The starting design was a 63-residue minibinder against the aspartate carbamoyltransferase regulatory chain of Methanococcoides burtonii.

Target sequence: MSSDDQHIREIRVHPIENGTVIDHINAGQALNVLKILNIPTSSSRVVSVLINAPSVHGRKDVVKIEGRELNVEEVDKIALIAPNATINIIRDFEVSDKDIVHIHSQIEGVVRCINPNCISNSNEPVTSKFAVSSNGQRTILRCSYCERIISDDIGEHLL

Starting binder sequence: GFYLAEFFVLKTDDYDYYVLVFKKKVDDEPVIVIIIIPKDLVKPGEEDVIMTRPDDDDIKIIN

Here is the predicted structure of the unmutated complex.
Amino acid sequence: MSSDDQHIREIRVHPIENGTVIDHINAGQALNVLKILNIPTSSSRVVSVLINAPSVHGRKDVVKIEGRELNVEEVDKIALIAPNATINIIRDFEVSDKDIVHIHSQIEGVVRCINPNCISNSNEPVTSKFAVSSNGQRTILRCSYCERIISDDIGEHLL
Amino acid sequence: GFYLAEFFVLKTDDYDYYVLVFKKKVDDEPVIVIIIIPKDLVKPGEEDVIMTRPDDDDIKIIN
């Protein structure tokens, strides 16, 4: 292996002129972030993903999206699976805005309930609804209709 | 440094994409860079250009 494999250093994704950098994603969650953002199928610009990079707080993933700013619904979904992430808006090669994600106490239309008999999984026009809480370091979702719990596998149940 | 581990075209309903997967090890852990480029952003005959390995300076992350 080359000497590069023996050095501890910061790993940096190539700077972009305009777009979004989602940093400090818990290692292993970047692909769920791409799913939330419907990448690549919705992207007309370059997307870069850094997986399992060293950081001051252990290991992280990073998603860099050229030419796209996230809307509120996308940020809310990302907060469920990457609660420590920061959303950096880049304009003219500079960070124009930096938001730490905010977890809401209730979400609608974001997660499918795991109970196949839940009214939100029927042919009725009922949108899924979950109460959001934290148990130490983990996000816990409780269905508002049938009270089923989703916690360790939230990304598998994203709509 | 990084080596190109995978290169393929991903076809979807909207766009076709080049997908490049670069890998290396840092502290005995794999580090992976995935670059997803809409095919129509790449000029015909310049497909080799997108296969250029990321530079360590190009992938530095600000913590």

The binder's third strand lay alongside a target strand, with binder I32, I34 and I36 making backbone hydrogen bonds to target I51, V49 and V47, respectively. At one end of this pairing, binder V26, E29, P30 and V31 met target N52, A53, P54 and R59. At the other, binder L10, T12, Y15, Y17, I37 and P38 gathered around the target stretch from P40 to V46. In the binder's tail, I61 rested against target L50 and K60, and N63 hydrogen-bonded to that same lysine.

All structures and changes in binding described here were computed from a model, and none was measured. Substitutions refer to the binder, and each variant was built on and compared with the baseline, the best design up to that point.

## I36P+D56E

The calculation strongly disfavored I36P+D56E. Binder I36 had paired with the backbone of target V47, whereas binder D56 had no stable contact, and the variant could not be placed reliably on the target. Proline lacks an amide hydrogen and fits poorly within a paired strand, making I36P the likelier cause, although the two substitutions were not separated.

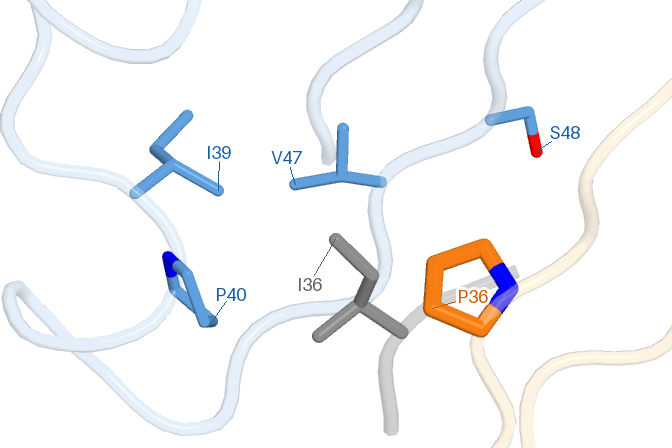
I36P near target I39, P40, V47 and S48, with the old side chain in gray, the new one in orange and target residues in blue. Dashes in these pictures mark polar contacts in a single prediction; some don't hold up in repeat predictions, and the text doesn't count them.

## L41V

L41V left predicted binding about the same. In a binder loop, leucine had grazed target S44, R45 and V46; the shorter valine grazed only S44, while binder P38 gained contact with target V46. There was apparently little packing to lose, and the starting design remained the baseline.

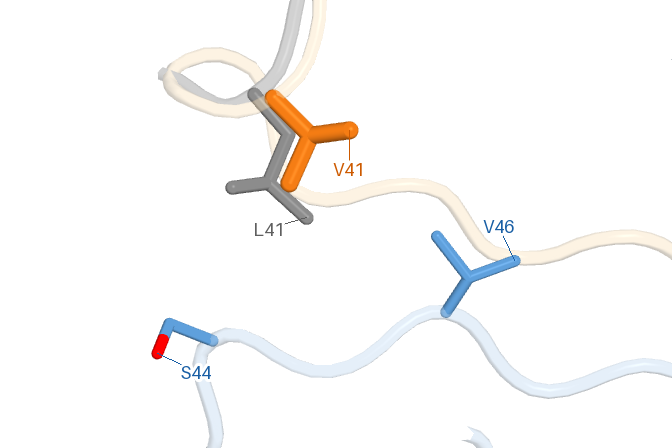
L41V near target S44 and V46, with the old binder laid onto the new pose.

## V49K

V49K was predicted to bind better and became the baseline. Neither valine nor lysine at this position in the binder's first helix held a steady contact with the target, so direct contacts did not explain the gain. Lysine may have suited an exposed site, or been attracted from a distance to the target's acidic N-terminal segment.

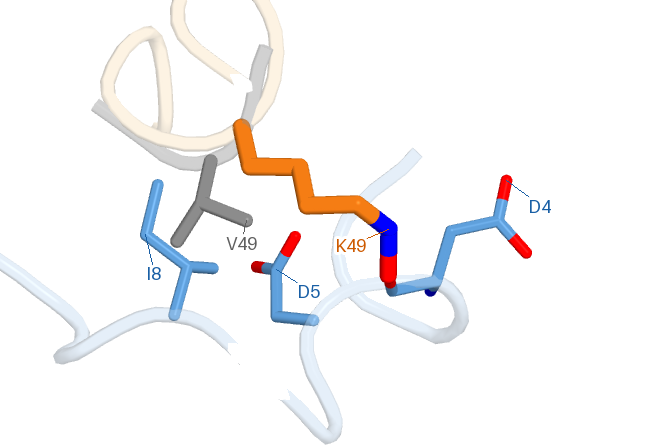
V49K with target D4, D5 and I8, the old binder superimposed on the new pose.

## P30L+I35M

By the score, P30L+I35M was level with the baseline. Binder L30 kept proline's hydrogen bond to target N52, which relied on the binder's backbone. Farther along the third strand, I35 had only brushed target V46, V47 and S48, whereas methionine packed against target V13. Binder V33 also reached V13, but binder V26 lost its packing against target P54. These changes may have offset each other, and neither substitution was kept.

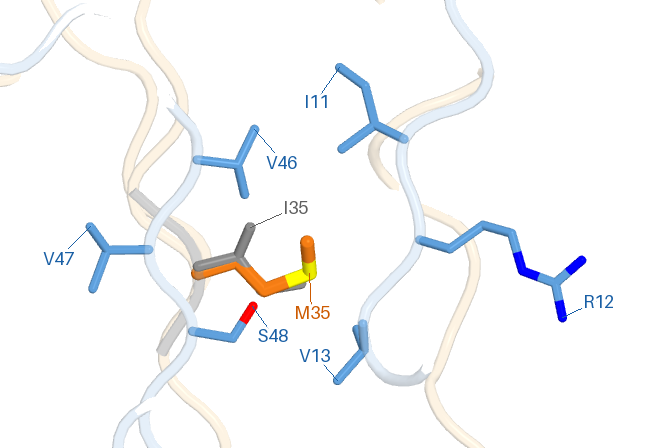
I35M among target I11, R12, V13, V46, V47 and S48.

## I50W

The calculation neither favored nor disfavored I50W. Isoleucine in the binder's first helix had made no lasting contact, while the larger tryptophan reached target V46. That added hydrophobic contact brought no clear benefit, so isoleucine stayed.

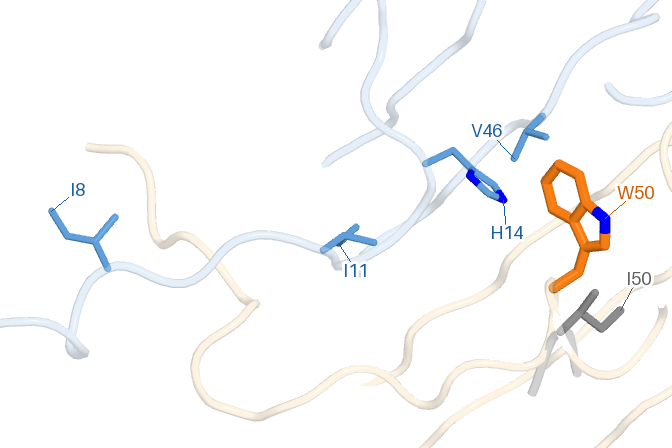
I50W with target I8, I11, H14 and V46.

## I35N

I35N was far superior by the score. Where isoleucine had only skimmed target V46, V47 and S48, asparagine formed a hydrogen bond to S48. A small amide probably matched this polar spot on the target strand better than a hydrocarbon did, consistent with the lack of gain in the earlier variant carrying methionine here. I35N joined V49K in the baseline.

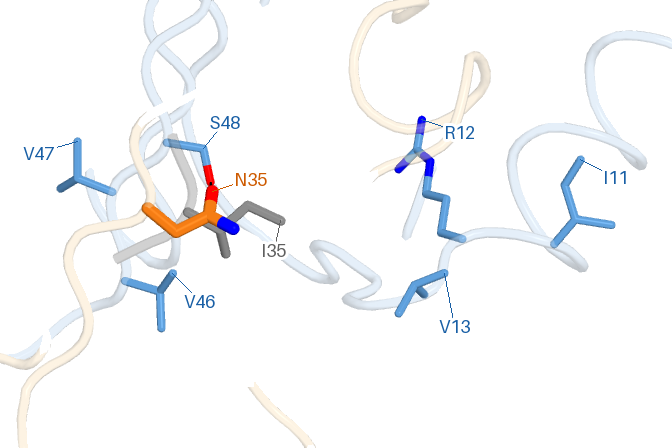
I35N beside target V46, V47 and S48, with I11, R12 and V13 also drawn.

## K49Y

K49Y was predicted to bind worse, and lysine was retained. Tyrosine, like lysine, had no persistent target contact, leaving the cause uncertain. Lysine's advantage over both valine and tyrosine suggested that charge or compatibility with solvent mattered at this helix position.

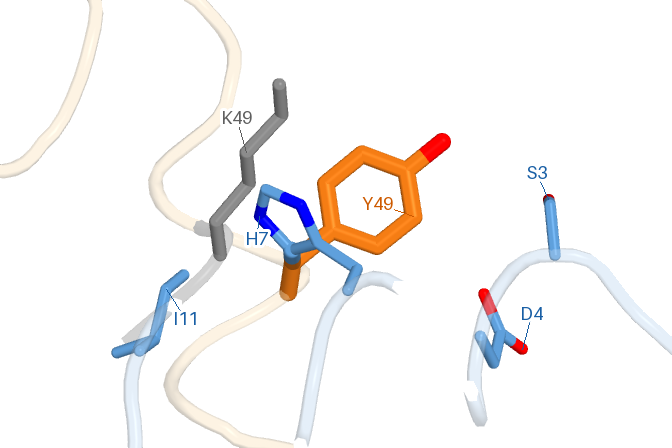
K49Y with target S3, D4, H7 and I11.

## Y15K+I61N

The calculation favored Y15K+I61N, and both substitutions were carried forward. Binder Y15 had packed against target S43 and S44, which lysine touched only lightly. Binder I61, by then resting on target V21 and D23, gave way to an asparagine that just reached target K64.

The binder also shifted: its I37 and I50 gained packing against target I11, and its N63 against target P15, while its P38 lost target V46. Releasing two loop contacts may have allowed a better overall fit, but neither substitution could be credited alone.

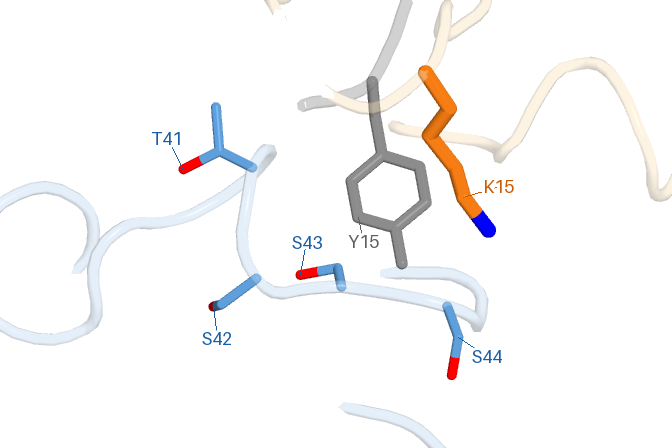
Y15K beside target T41, S42, S43 and S44.

## D27E

Predicted binding was essentially unchanged by D27E, which was not kept. The binder's loop aspartate had lightly touched target R59, and glutamate found no steady partner. Binder V26 and E29 lost their contacts with target P54 and R59. In possible compensation, binder E29 gained a backbone hydrogen bond to target N52, and binder N35 and P54 engaged target R12.

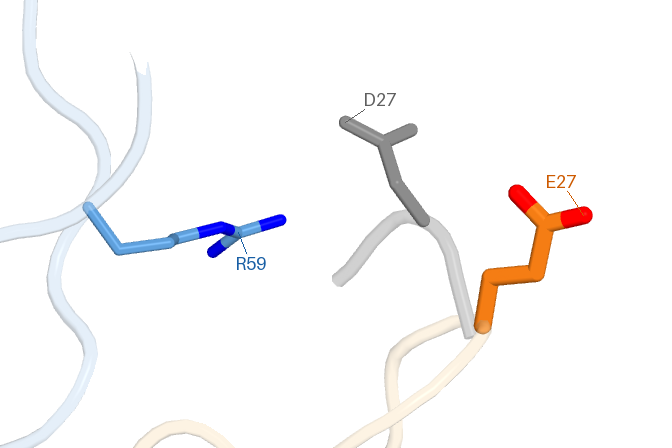
D27E near target R59.

## Y17L+L41Y

Y17L+L41Y scored on a par with the baseline. On the binder's second strand, Y17 had packed against target P40 and S43 and hydrogen-bonded to their backbones; leucine, lacking a hydroxyl, kept only the P40 packing. At binder position 41, tyrosine exchanged leucine's contact with target R45 for packing against V46 and a hydrogen bond to E66. A loss at one site could have masked a gain at the other, and the pair was set aside.

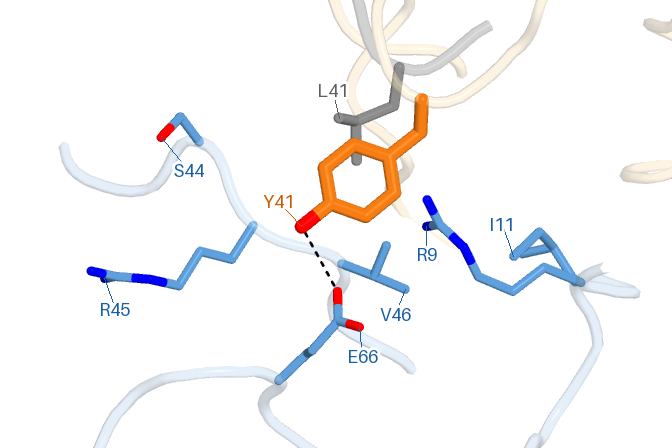
L41Y with target R9, I11, S44, R45, V46 and E66.

## D58E

D58E made no appreciable difference to the score. Aspartate in the binder's second helix had grazed target H14, whereas the longer glutamate formed a salt bridge with target R12. Binder I37 and I50 meanwhile lost their packing against target I11, perhaps cancelling the benefit. Aspartate stayed.

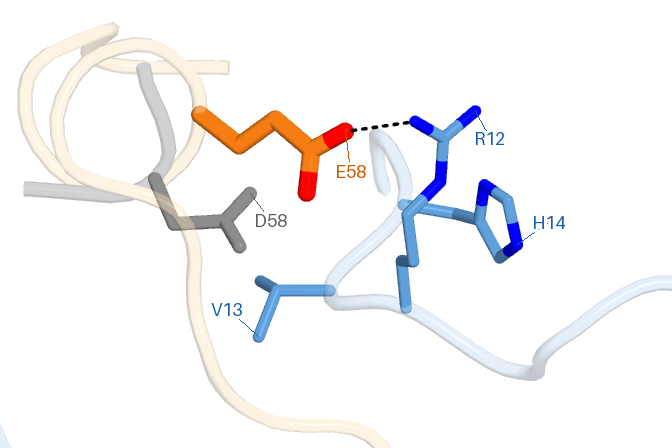
D58E near target R12, V13 and H14.

## I36Y

I36Y was predicted to bind about as well as the baseline and was not adopted. Tyrosine preserved the backbone pairing with target V47 and added packing against target L34, P40, V47 and V49. Binder Y17 gained a hydrogen bond to the backbone of target T41 but lost packing against S43. This hydrophobic patch seemed to accept a ring without needing one.

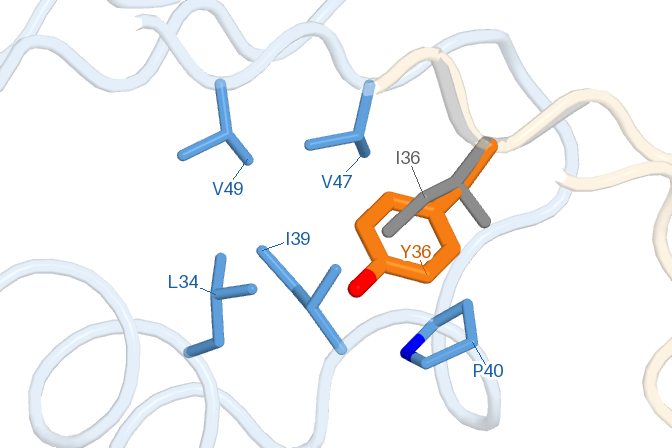
I36Y among target L34, I39, P40, V47 and V49.

## V33D

V33D was far inferior by the score and was dropped. Valine, in the middle of the binder's pairing strand, had only light contact with target V49 and L50, yet with aspartate the model found no dependable binding arrangement. A charge beside these hydrophobic residues would be costly to shield from water, and aspartate's low strand propensity may also have undermined the pairing.

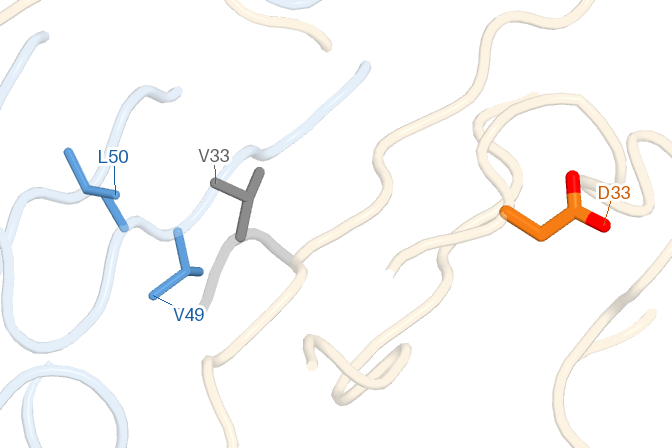
V33D near target V49 and L50, with the variant laid onto the earlier design's pose.

## I36F

The calculation was indifferent to I36F. Like tyrosine, phenylalanine kept the backbone bond to target V47 and packed against target L34, P40, V47 and V49, while binder Y17 again bonded to the backbone of target T41. Together, the two aromatic variants suggested that backbone pairing mattered more here than side-chain size, and I36 remained.

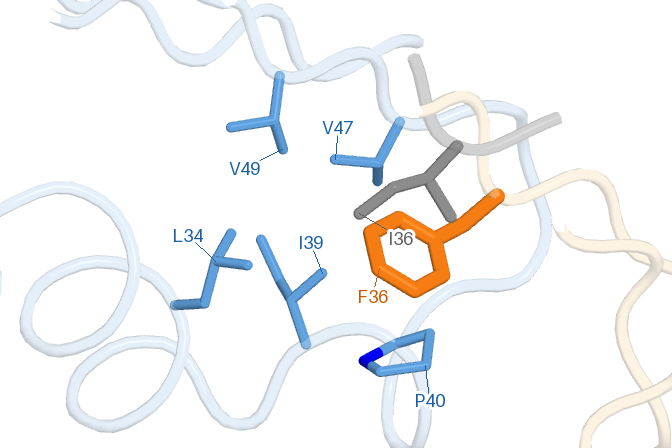
I36F among target L34, I39, P40, V47 and V49.

## K43P

With K43P, predicted binding held roughly steady. The binder's loop lysine had formed a salt bridge with target D4 and leaned on target H7, and proline maintained neither contact. These interactions near the target's N-terminus therefore appeared dispensable, though the baseline kept lysine.

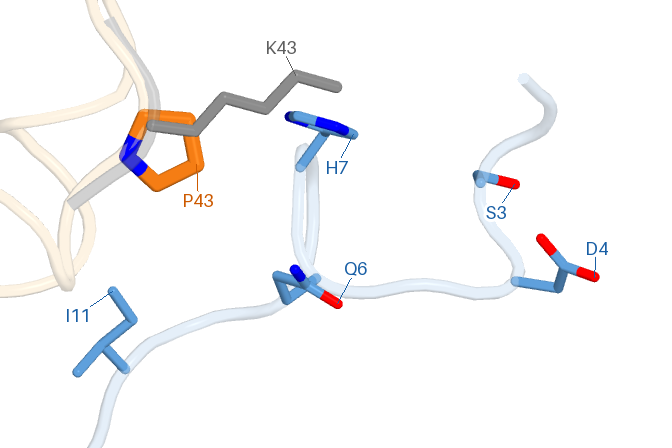
K43P with target S3, D4, Q6, H7 and I11.

## V31L

V31L was neither superior nor inferior by the score, so valine stayed. Both side chains packed from the third strand against target A53. Binder N63 gained packing against target I16, while binder V26 and E29 lost their hold on target P54 and R59. As with D27E, the contacts at this end seemed exchangeable for others.

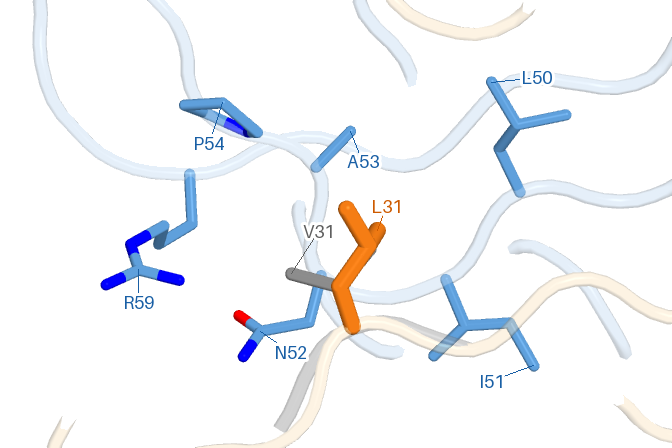
V31L beside target L50, I51, N52, A53, P54 and R59.

## L41K

L41K scored much like the baseline and was not retained. Leucine had packed against target R45, and lysine instead put a positive charge near that arginine. Solvent exposure and loop flexibility may have softened the expected repulsion, in keeping with the tolerance of other substitutions here.

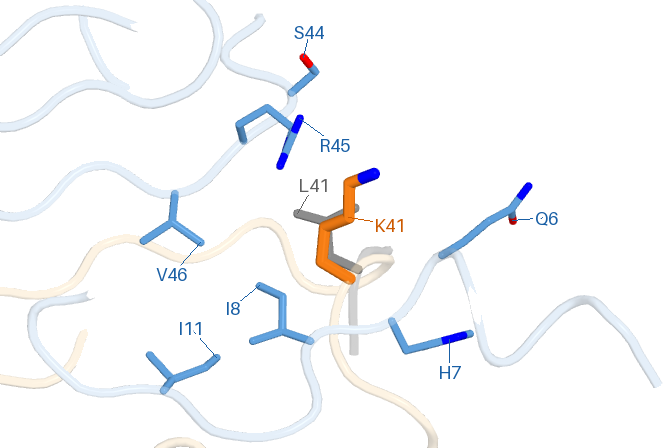
L41K near target S44, R45 and V46, with Q6, H7, I8 and I11 also drawn.

## L10W

The calculation showed no real preference between L10W and the baseline. Leucine and tryptophan on the binder's first strand both rested against target P40, so the larger ring found no new partner. A salt bridge appeared between binder D55 and target R12, without a net gain, and leucine was kept.

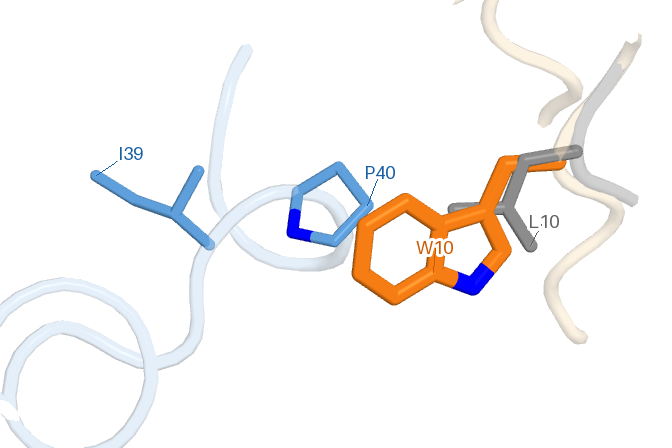
L10W beside target I39 and P40.

## The resulting design and the target's preferences

The best design overall carried Y15K+I35N+V49K+I61N. It was predicted to bind far better than the start, and its interface was modelled with confidence.

Final binder sequence: GFYLAEFFVLKTDDKDYYVLVFKKKVDDEPVIVINIIPKDLVKPGEEDKIMTRPDDDDIKNIN

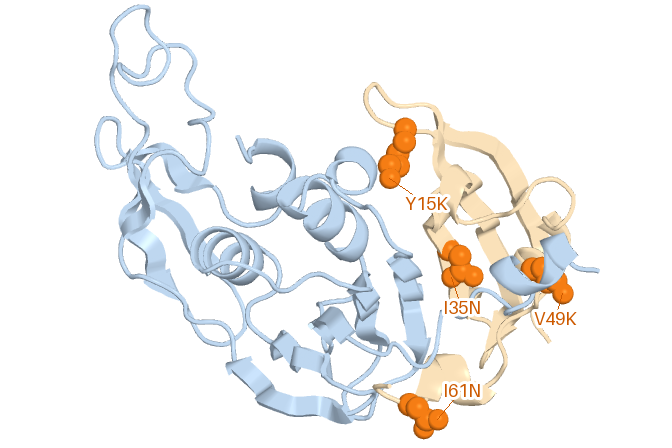
The final complex, with the target in pale blue, the binder in pale orange and side chains that differ from the start as orange spheres.

The predictions favored an intact strand pairing, with binder positions 32, 34 and 36 bonded to the backbones of target I51, V49 and V47. Within that strand, the clearest side-chain preference was for asparagine at binder position 35, hydrogen-bonded to target S48. Binder position 36 accepted isoleucine or an aromatic residue, and position 31 accepted valine or leucine.

Around this core, binder L10 and Y17 covered target P40, binder P38 met target S44 and R45, and binder I37 and I50 supplied hydrophobic packing against target I11. Toward the tail, binder I59 lay against target L50, and binder I62 against target V21 and N88. Binder N63 packed against target P15 and I90 and hydrogen-bonded to the backbones of target I16 and F93. The calculation also preferred lysine at binder position 49 and the combination of binder K15 and N61, although none of these made close contact.

The predictions argued most strongly against aspartate at binder position 33 and, with less certain attribution, proline at 36. Tyrosine in place of lysine at 49 was also disfavored. Larger aromatic residues at binder positions 10, 36 and 50, and added salt bridges to target R12, brought no predicted advantage.